Mutational analysis of a nanobody designed against a DUF6876 domain-containing protein

The starting design was a 112-residue nanobody (VHH), modelled mainly against loops of a DUF6876 domain-containing protein from Chroococcidiopsis. All structures and outcomes below were computed, with each model judged at its interface, and none was measured. Numbering is sequential along each chain.

Target: MNDCQTTELTRELLAQFRGTTLFYPHPSQHFLCTEGVCYLVEKSSAQWLLDAIASYQPFLRKDPYLRHCQHWQLTVDIDRSAKLMCAKGFINAAVVEKIERTDFPLSELELYLVDGILQLSTEYCCT

Starting design: EVQLVESGGGLVQAGGSLRLSCVASGITESLNSAAWYRQPPGNERDWVATIYRDRTSYADSVKGRFTVSRDNAKNTLYLQMNSLEPEDTATYYCWDLTRYIWGQGTLVTVSS

Computed backbone of the complex, before any changes:
């Protein structure tokens, strides 16, 4: 039972998601999620990540560019601290949130919120 | 000011059809990402269908019966509802996913 043996998320498992026609609402109703994002949340217990992204949407939607496209990055350091960031232009960030501790299983994750659809980086170039 | 206005709701017998329209006004750009939701009496809003660029997606409960489409020249979103069932009774809302703007809703009542 390989799924029982492999409970941790890997980049290889995420790479299987290349874009999909199936979308699922986030409880906040600020966006819909792709199948790949739903898989991510289920396997990594990362509902908190989506909730955090949602909490910034009333603020971020005021910016005409960020209303259409947001590039989100989560980085996790060796000491289990993390940083959630939404880019603004080349060298700036619209959001920087420091996280004291997380058990998120990857050291790095990128998500794109495009016209209200939250998607994995592997799904972005196919949509 | 951007506004979404739904129309086309009404009373219909089970097995019948309706087409809902959602006209967007005050928008200088196309509706790239839009959705239909419905709220049955006394319940929360449920997602029905989404159009995102050239892709469409549907809730399991409406697949094969409902079709979402868009006319960019008219900034109008459509929902064609066929083979209606009493469980489809709800207020239907259109939603602009980019701007997080909801319409006022249009009531659909499906009688047995």
């Amino acid at each position: 039972m390989n799924d029982c043996q492999t409970t941790e998320l890997t980049r290889e498992l995420l790479a299987q998601f290349r874009g999909t026609t199936l979308f699922y609402p986030h409880p906040s109703q600020h966006f819909l999620c792709t199948e790949g994002v739903c898989y991510l949340v289920e396997k990594s217990s990362a509902q908190w990540l989506l909730d955090a992204i949602a909490s910034y949407q009333p603020f971020l939607r005021k910016d005409p560019y960020l209303r259409h496209c947001q590039h989100w990055q989560l980085t996790v350091d060796i000491d289990r601290s993390a940083k959630l960031m939404c880019a603004k232009g080349f060298i700036n960030a619209a959001v920087v949130e420091k996280i004291e501790r997380t058990d998120f299983p990857l050291s790095e994750l990128e998500l794109y919120l495009v016209d209200g659809i939250l998607q994995l980086s592997t799904e972005y170039c196919c949509t | 000011e951007v506004q979404l206005v739904e129309s086309g709701g009404g009373l219909v017998q089970a097995g019948g059809s309706l087409r809902l329209s959602c006209v967007a006004s005050g928008i200088t750009e196309s509706l790239n990402s839009a959705a239909w939701y419905r709220q049955p009496p006394g319940n929360e809003r449920d997602w029905v269908a989404t159009i995102y660029r050239d892709r469409t997606s549907y809730a399991d409960s409406v697949k094969g019966r409902f079709t979402v489409s868009r006319d960019n020249a008219k900034n109008t979103l459509y929902l064609q509802m066929n083979s209606l069932e009493p469980e489809d009774t709800a207020t239907y809302y259109c939603w602009d996913l980019t701007r997080y703007i909801w319409g006022q809703g249009t009531l659909v009542t499906v009688s047995s």

In CDR1, Ser33 hydrogen-bonded to the backbone of target Asp115. CDR2 residues Thr50, Tyr52 and Ser57 gathered around target Phe23, and framework Trp47 rested on target Pro25. CDR3, from Trp95 to Tyr100, met target Gln29, His30, Leu32, Arg61, Arg67, His68, Asp115 and Gly116. Each step mutated the best design so far, termed the parent sequence.

1. Once Y52D was made in CDR2, the predicted interaction was severely undermined. Tyr52 had lain against target Phe23, Val114 and Ile117 and hydrogen-bonded to Gln119, whereas the mutant could not be placed reliably. A short, charged side chain probably suited this nonpolar patch poorly. The parent sequence was kept.

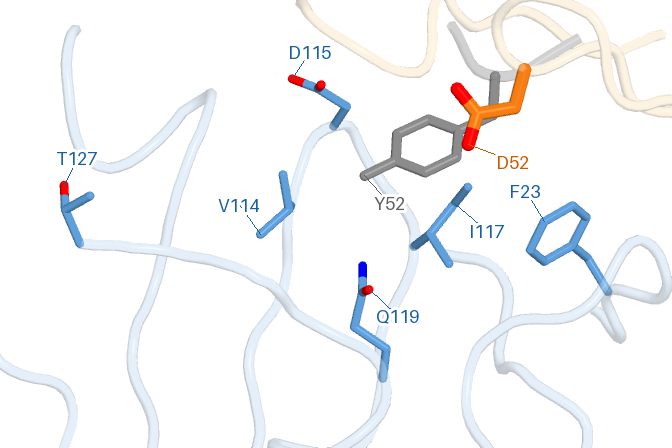
Y52D near target Phe23, Val114 and Ile117, with the old side chain gray, the new one orange and target residues blue. Dashes in these pictures mark polar contacts in a single prediction; the discussion ignores those that don't recur across predictions.

2. The binder with S33T in CDR1 and Y100L in CDR3 was predicted to outbind the parent sequence by a wide margin, and replaced it. Thr33 preserved the bond to the target Asp115 backbone and also touched Ile117. Leu100 retained tyrosine's contacts with target His30 and Arg61 and added Gln57. Elsewhere, binder Asn32 engaged Asp115 and Trp47 reached target Leu32. Closer packing plausibly helped, but neither mutation could be credited alone.

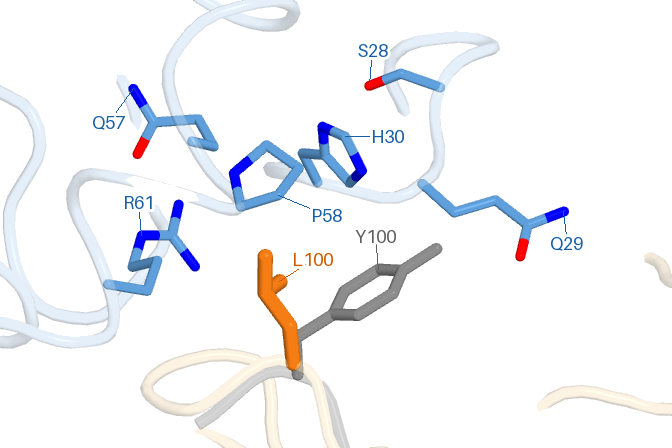
Y100L beside target His30, Gln57 and Arg61.

3. Relative to the new parent sequence, Y52R was computed to be worse and was discarded. Arginine formed a salt bridge with target Asp115 but gave up tyrosine's packing on Phe23 and Ile117. An exposed charge pair apparently did not repay the lost hydrophobic contact.

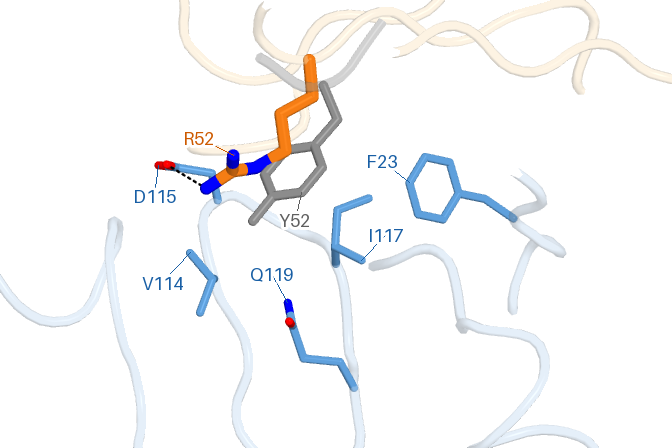
Y52R among target Phe23, Asp115 and Ile117.

4. S57R, in CDR2, was strongly unfavorable for predicted binding and was rejected. Serine had hydrogen-bonded to the backbone of target Phe23; arginine merely lay against Leu22 and Phe23. Binder Trp47 also left target Leu32, and Thr98 lost its bond to Asp115. A small hydroxyl side chain seemed better matched to this stretch of backbone.

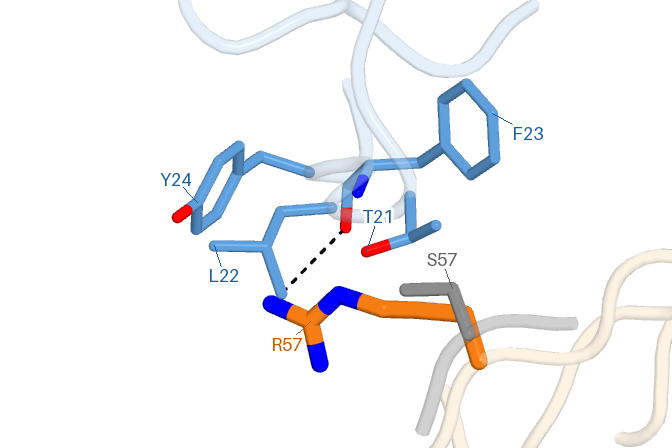
S57R alongside target Leu22 and Phe23.

5. With T33V and S57N introduced together, the modelled interaction was greatly weakened, and the parent sequence stood. Both original residues had hydrogen-bonded to target backbone, at Asp115 and Phe23 respectively. Valine has threonine's shape without its hydroxyl, and asparagine reaches farther than serine. Either change might have mattered, but no dependable complex emerged to distinguish them.

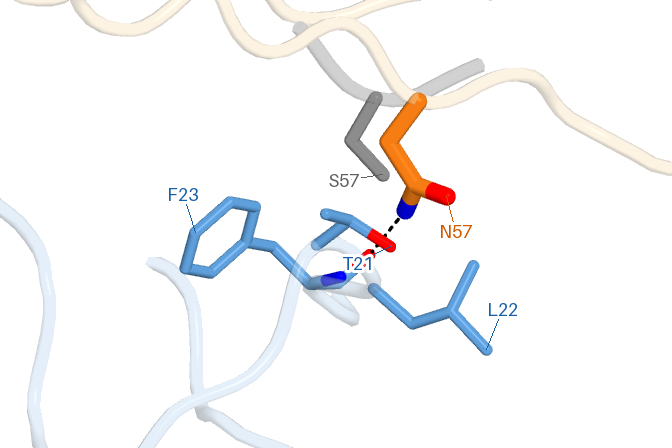
S57N near target Thr21, Leu22 and Phe23.

6. The binder with Y52F roughly matched the parent sequence in predicted binding and was not adopted. Phenylalanine still covered target Phe23 and Ile117 and added Val114, although binder Arg55 lost its bond to the target Thr20 backbone. Together with the charged substitutions, this suggested that the ring mattered more than its hydroxyl.

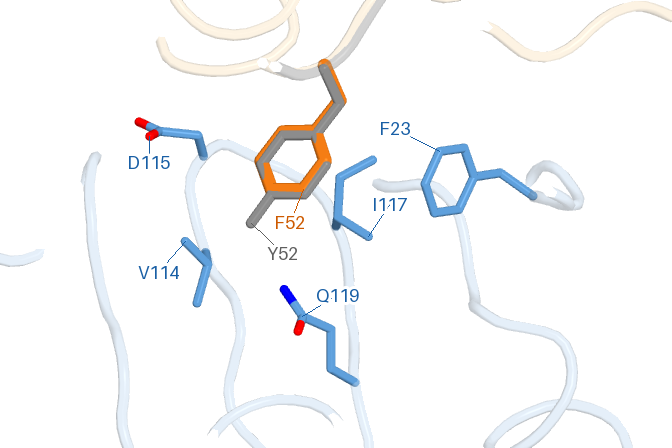
Y52F with target Phe23, Val114 and Ile117.

7. Compared with the parent sequence, R55K in CDR2 combined with R99E in CDR3 was predicted to be far worse, and both were dropped. Lys55 kept the bond to the target Thr20 backbone and packed against Thr20, Thr21 and Phe23. Glu99 turned a like-charge approach to target Arg67 into a salt bridge. These local changes looked beneficial and did not explain the result. The cost may have lain in CDR1, where binder Glu29 lost its bond to target His68 and Asn32 left Asp115.

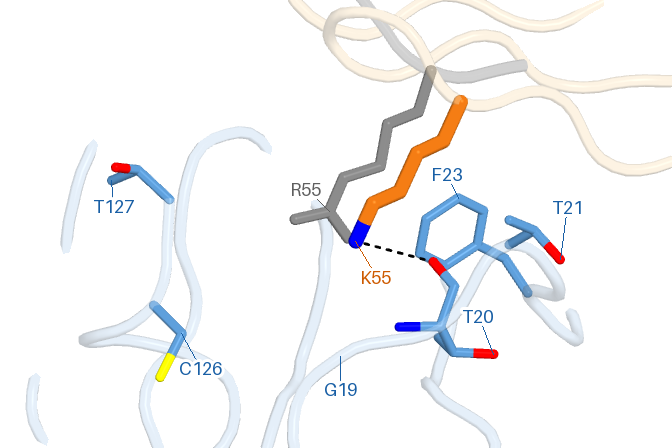
R55K near target Thr20, Thr21 and Phe23.

8. R53Y, in CDR2, had essentially no effect on predicted binding, so the parent sequence remained. Arginine had only grazed target Val114 and Thr127. Tyrosine packed against Asp115 and hydrogen-bonded to it, while binder Tyr52 regained its bond to target Gln119. These added contacts brought no evident advantage.

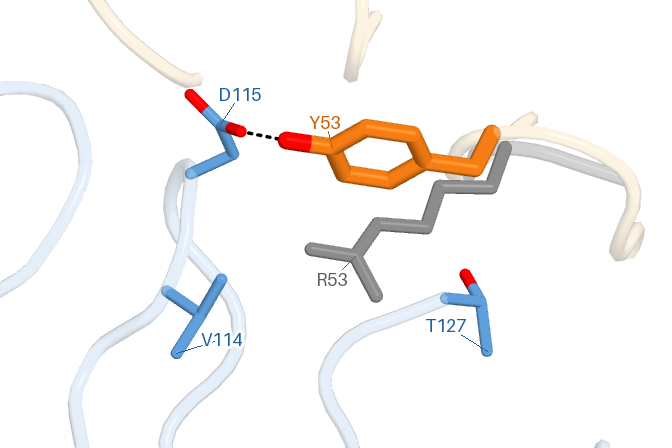
R53Y near target Val114, Asp115 and Thr127.

9. After R99P and L100F were made in CDR3, the computed interaction deteriorated sharply, and neither was retained. Arg99 had lain near target Arg67, and Leu100 against His30, Gln57 and Arg61. The mutant had no trustworthy placement. Proline may have distorted the loop, or the ring may have fitted less well than leucine.

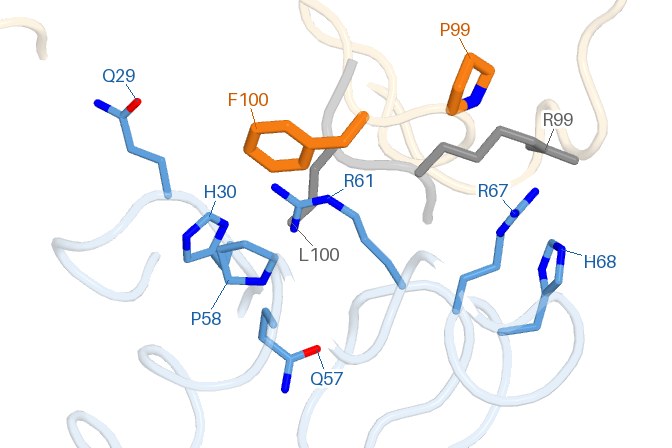
R99P and L100F with target His30, Gln57, Arg61 and Arg67.

10. The binder with R53Q in CDR2 and T98W in CDR3 was predicted to underperform the parent sequence badly, and was set aside. Arg53 had been peripheral, whereas Thr98 had packed on target Arg67 and His68, hydrogen-bonded to Asp115, and bonded through its backbone to Arg61. Crowding by tryptophan was the likelier cause, although the pairing and the lack of a credible pose left this unproven.

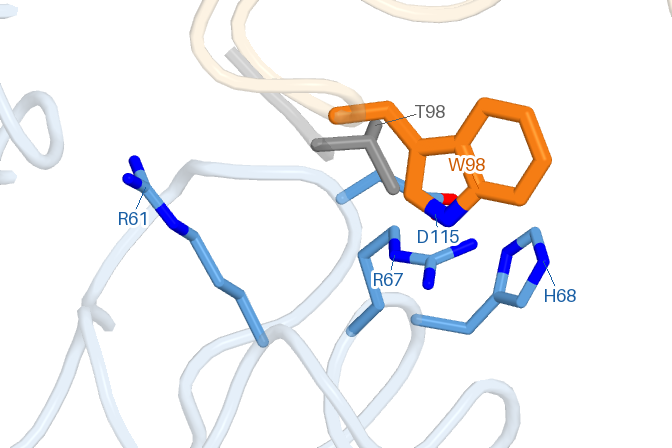
T98W amid target Arg61, Arg67, His68 and Asp115.

11. Against the parent sequence, A34P in CDR1 was computed to be better, and it was carried forward. Neither alanine nor proline touched the target consistently. Binder Arg99 gained packing on target Arg67, while the hydrogen bonds from Glu29 to His68 and from Thr98 to Asp115 disappeared. These shifts did not clearly explain the gain; proline may have stiffened the backbone beside Thr33.

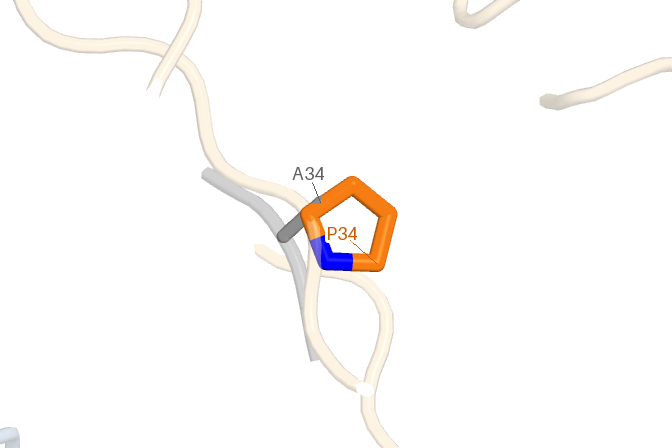
A34P, with no target residue close enough to be drawn.

12. T98P was highly unfavorable in the model, leaving the parent sequence in place. Proline touched target Asp115 but lost threonine's packing on Arg67 and His68 and its backbone bond to Arg61. Binder Arg55 also released target Thr20. Proline's restricted geometry probably reshaped this part of CDR3.

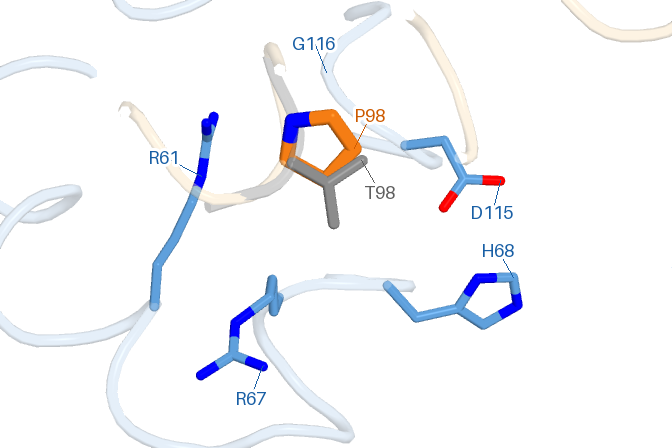
T98P near target Arg61, Arg67, His68 and Asp115.

13. Once S57K and T98Y were made, the predicted interaction was drastically weakened, and the pair was rejected. In the parent sequence, Ser57 bonded to the target Thr21 backbone and touched Phe23, while Thr98 met Arg61, Arg67 and His68. The mutant's position was too uncertain to interpret. Both replacements were larger, consistent with limited room at either site.

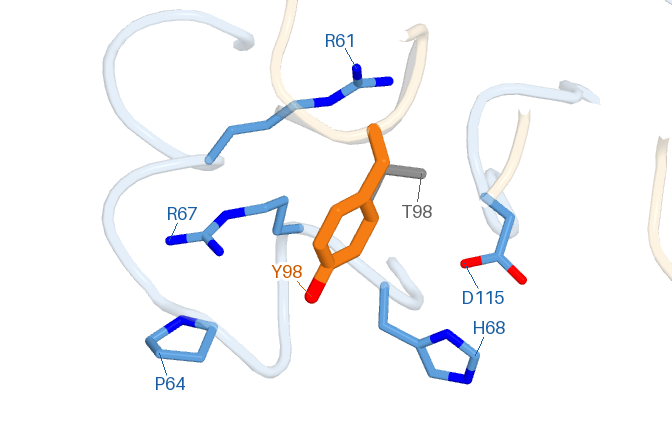
T98Y beside target Arg61, Arg67 and His68.

14. The binder with T50W in CDR2 was expected to bind far less well than the parent sequence, which was kept. Tryptophan touched target Leu32 as threonine had, but its bulk appeared to displace its neighbours. Binder Trp47 lost Leu32, Ser57 lost its bond to target Thr21, and Tyr52 moved from Phe23 to Asp115. A restored bond from binder Glu29 to target His68 did not compensate.

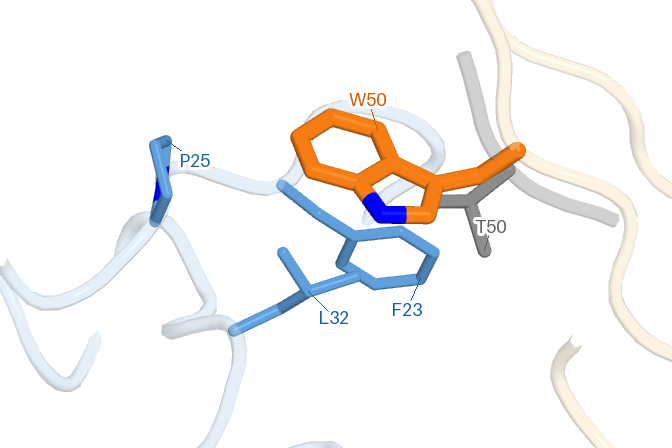
T50W with target Phe23, Pro25 and Leu32.

15. Set against the parent sequence, T98A was predicted to be worse and was not kept. Alanine preserved the backbone bond to target Arg61 and touched Asp115, but no longer packed on Arg67 or His68. That the loss was milder than with proline suggested that backbone and side chain both contributed.

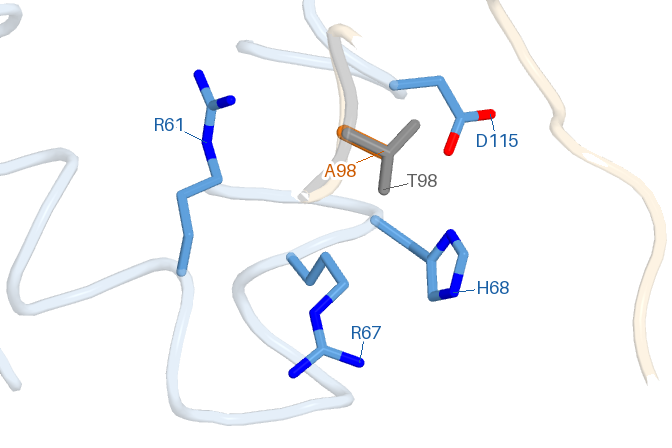
T98A among target Arg61, Arg67, His68 and Asp115.

16. T33S with L100E was very unfavorable for computed binding, and both were discarded. Ser33 maintained threonine's contacts with target Asp115. Glu100 exchanged leucine's packing for a hydrogen bond to target His30 and a salt bridge with Arg61. Meanwhile, binder Trp95, Leu97 and Thr98 lost contacts with target Gln29, Phe31 and His68, respectively. Despite some new packing around Asp115 and Gly116, CDR3 seemed less well seated, though neither mutation was isolated.

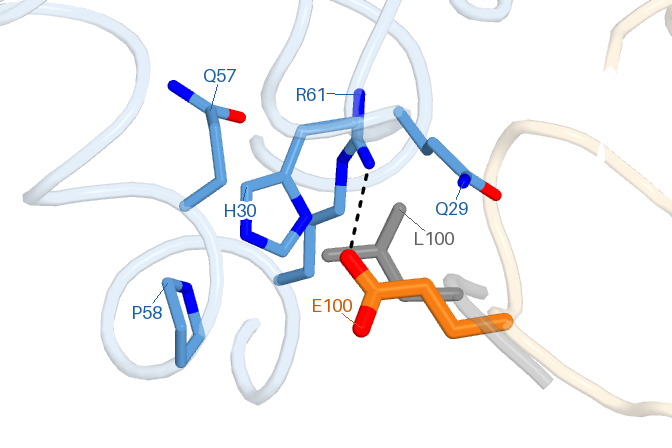
L100E near target His30, Gln57 and Arg61.

The best design, from step 11, carried S33T, A34P and Y100L. It was predicted to bind far better than the starting design, with moderate confidence in the modelled interface.

Final design: EVQLVESGGGLVQAGGSLRLSCVASGITESLNTPAWYRQPPGNERDWVATIYRDRTSYADSVKGRFTVSRDNAKNTLYLQMNSLEPEDTATYYCWDLTRLIWGQGTLVTVSS

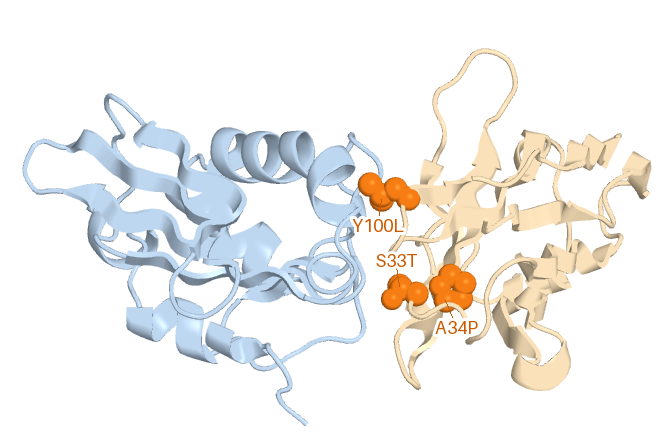
The final complex, with the target pale blue, the binder pale orange and side chains that differ from the start as orange spheres.

For this target, the predictions favored an aromatic ring at binder position 52, covering target Phe23 and Ile117, with compact Thr50 and Ser57 nearby. They favored Thr33 against the target Asp115 backbone and proline beside it at 34. In CDR3, they favored Thr98 against target Arg61, Arg67 and His68, and Leu100 against His30, Gln57 and Arg61, although the preferences at 33 and 100 rested on paired mutations. Binder Trp47, Trp95 and Leu97, never varied, completed the packing on target Phe23, Pro25, Gln29, Phe31 and Leu32, while position 53 accepted arginine or tyrosine. The models disfavored charge at 52, bulk at 50 or 57, and proline, alanine or probably large rings at 98. Every variant that introduced a salt bridge was predicted to bind less well, so close packing and hydrogen bonds to the target backbone appeared the better guides.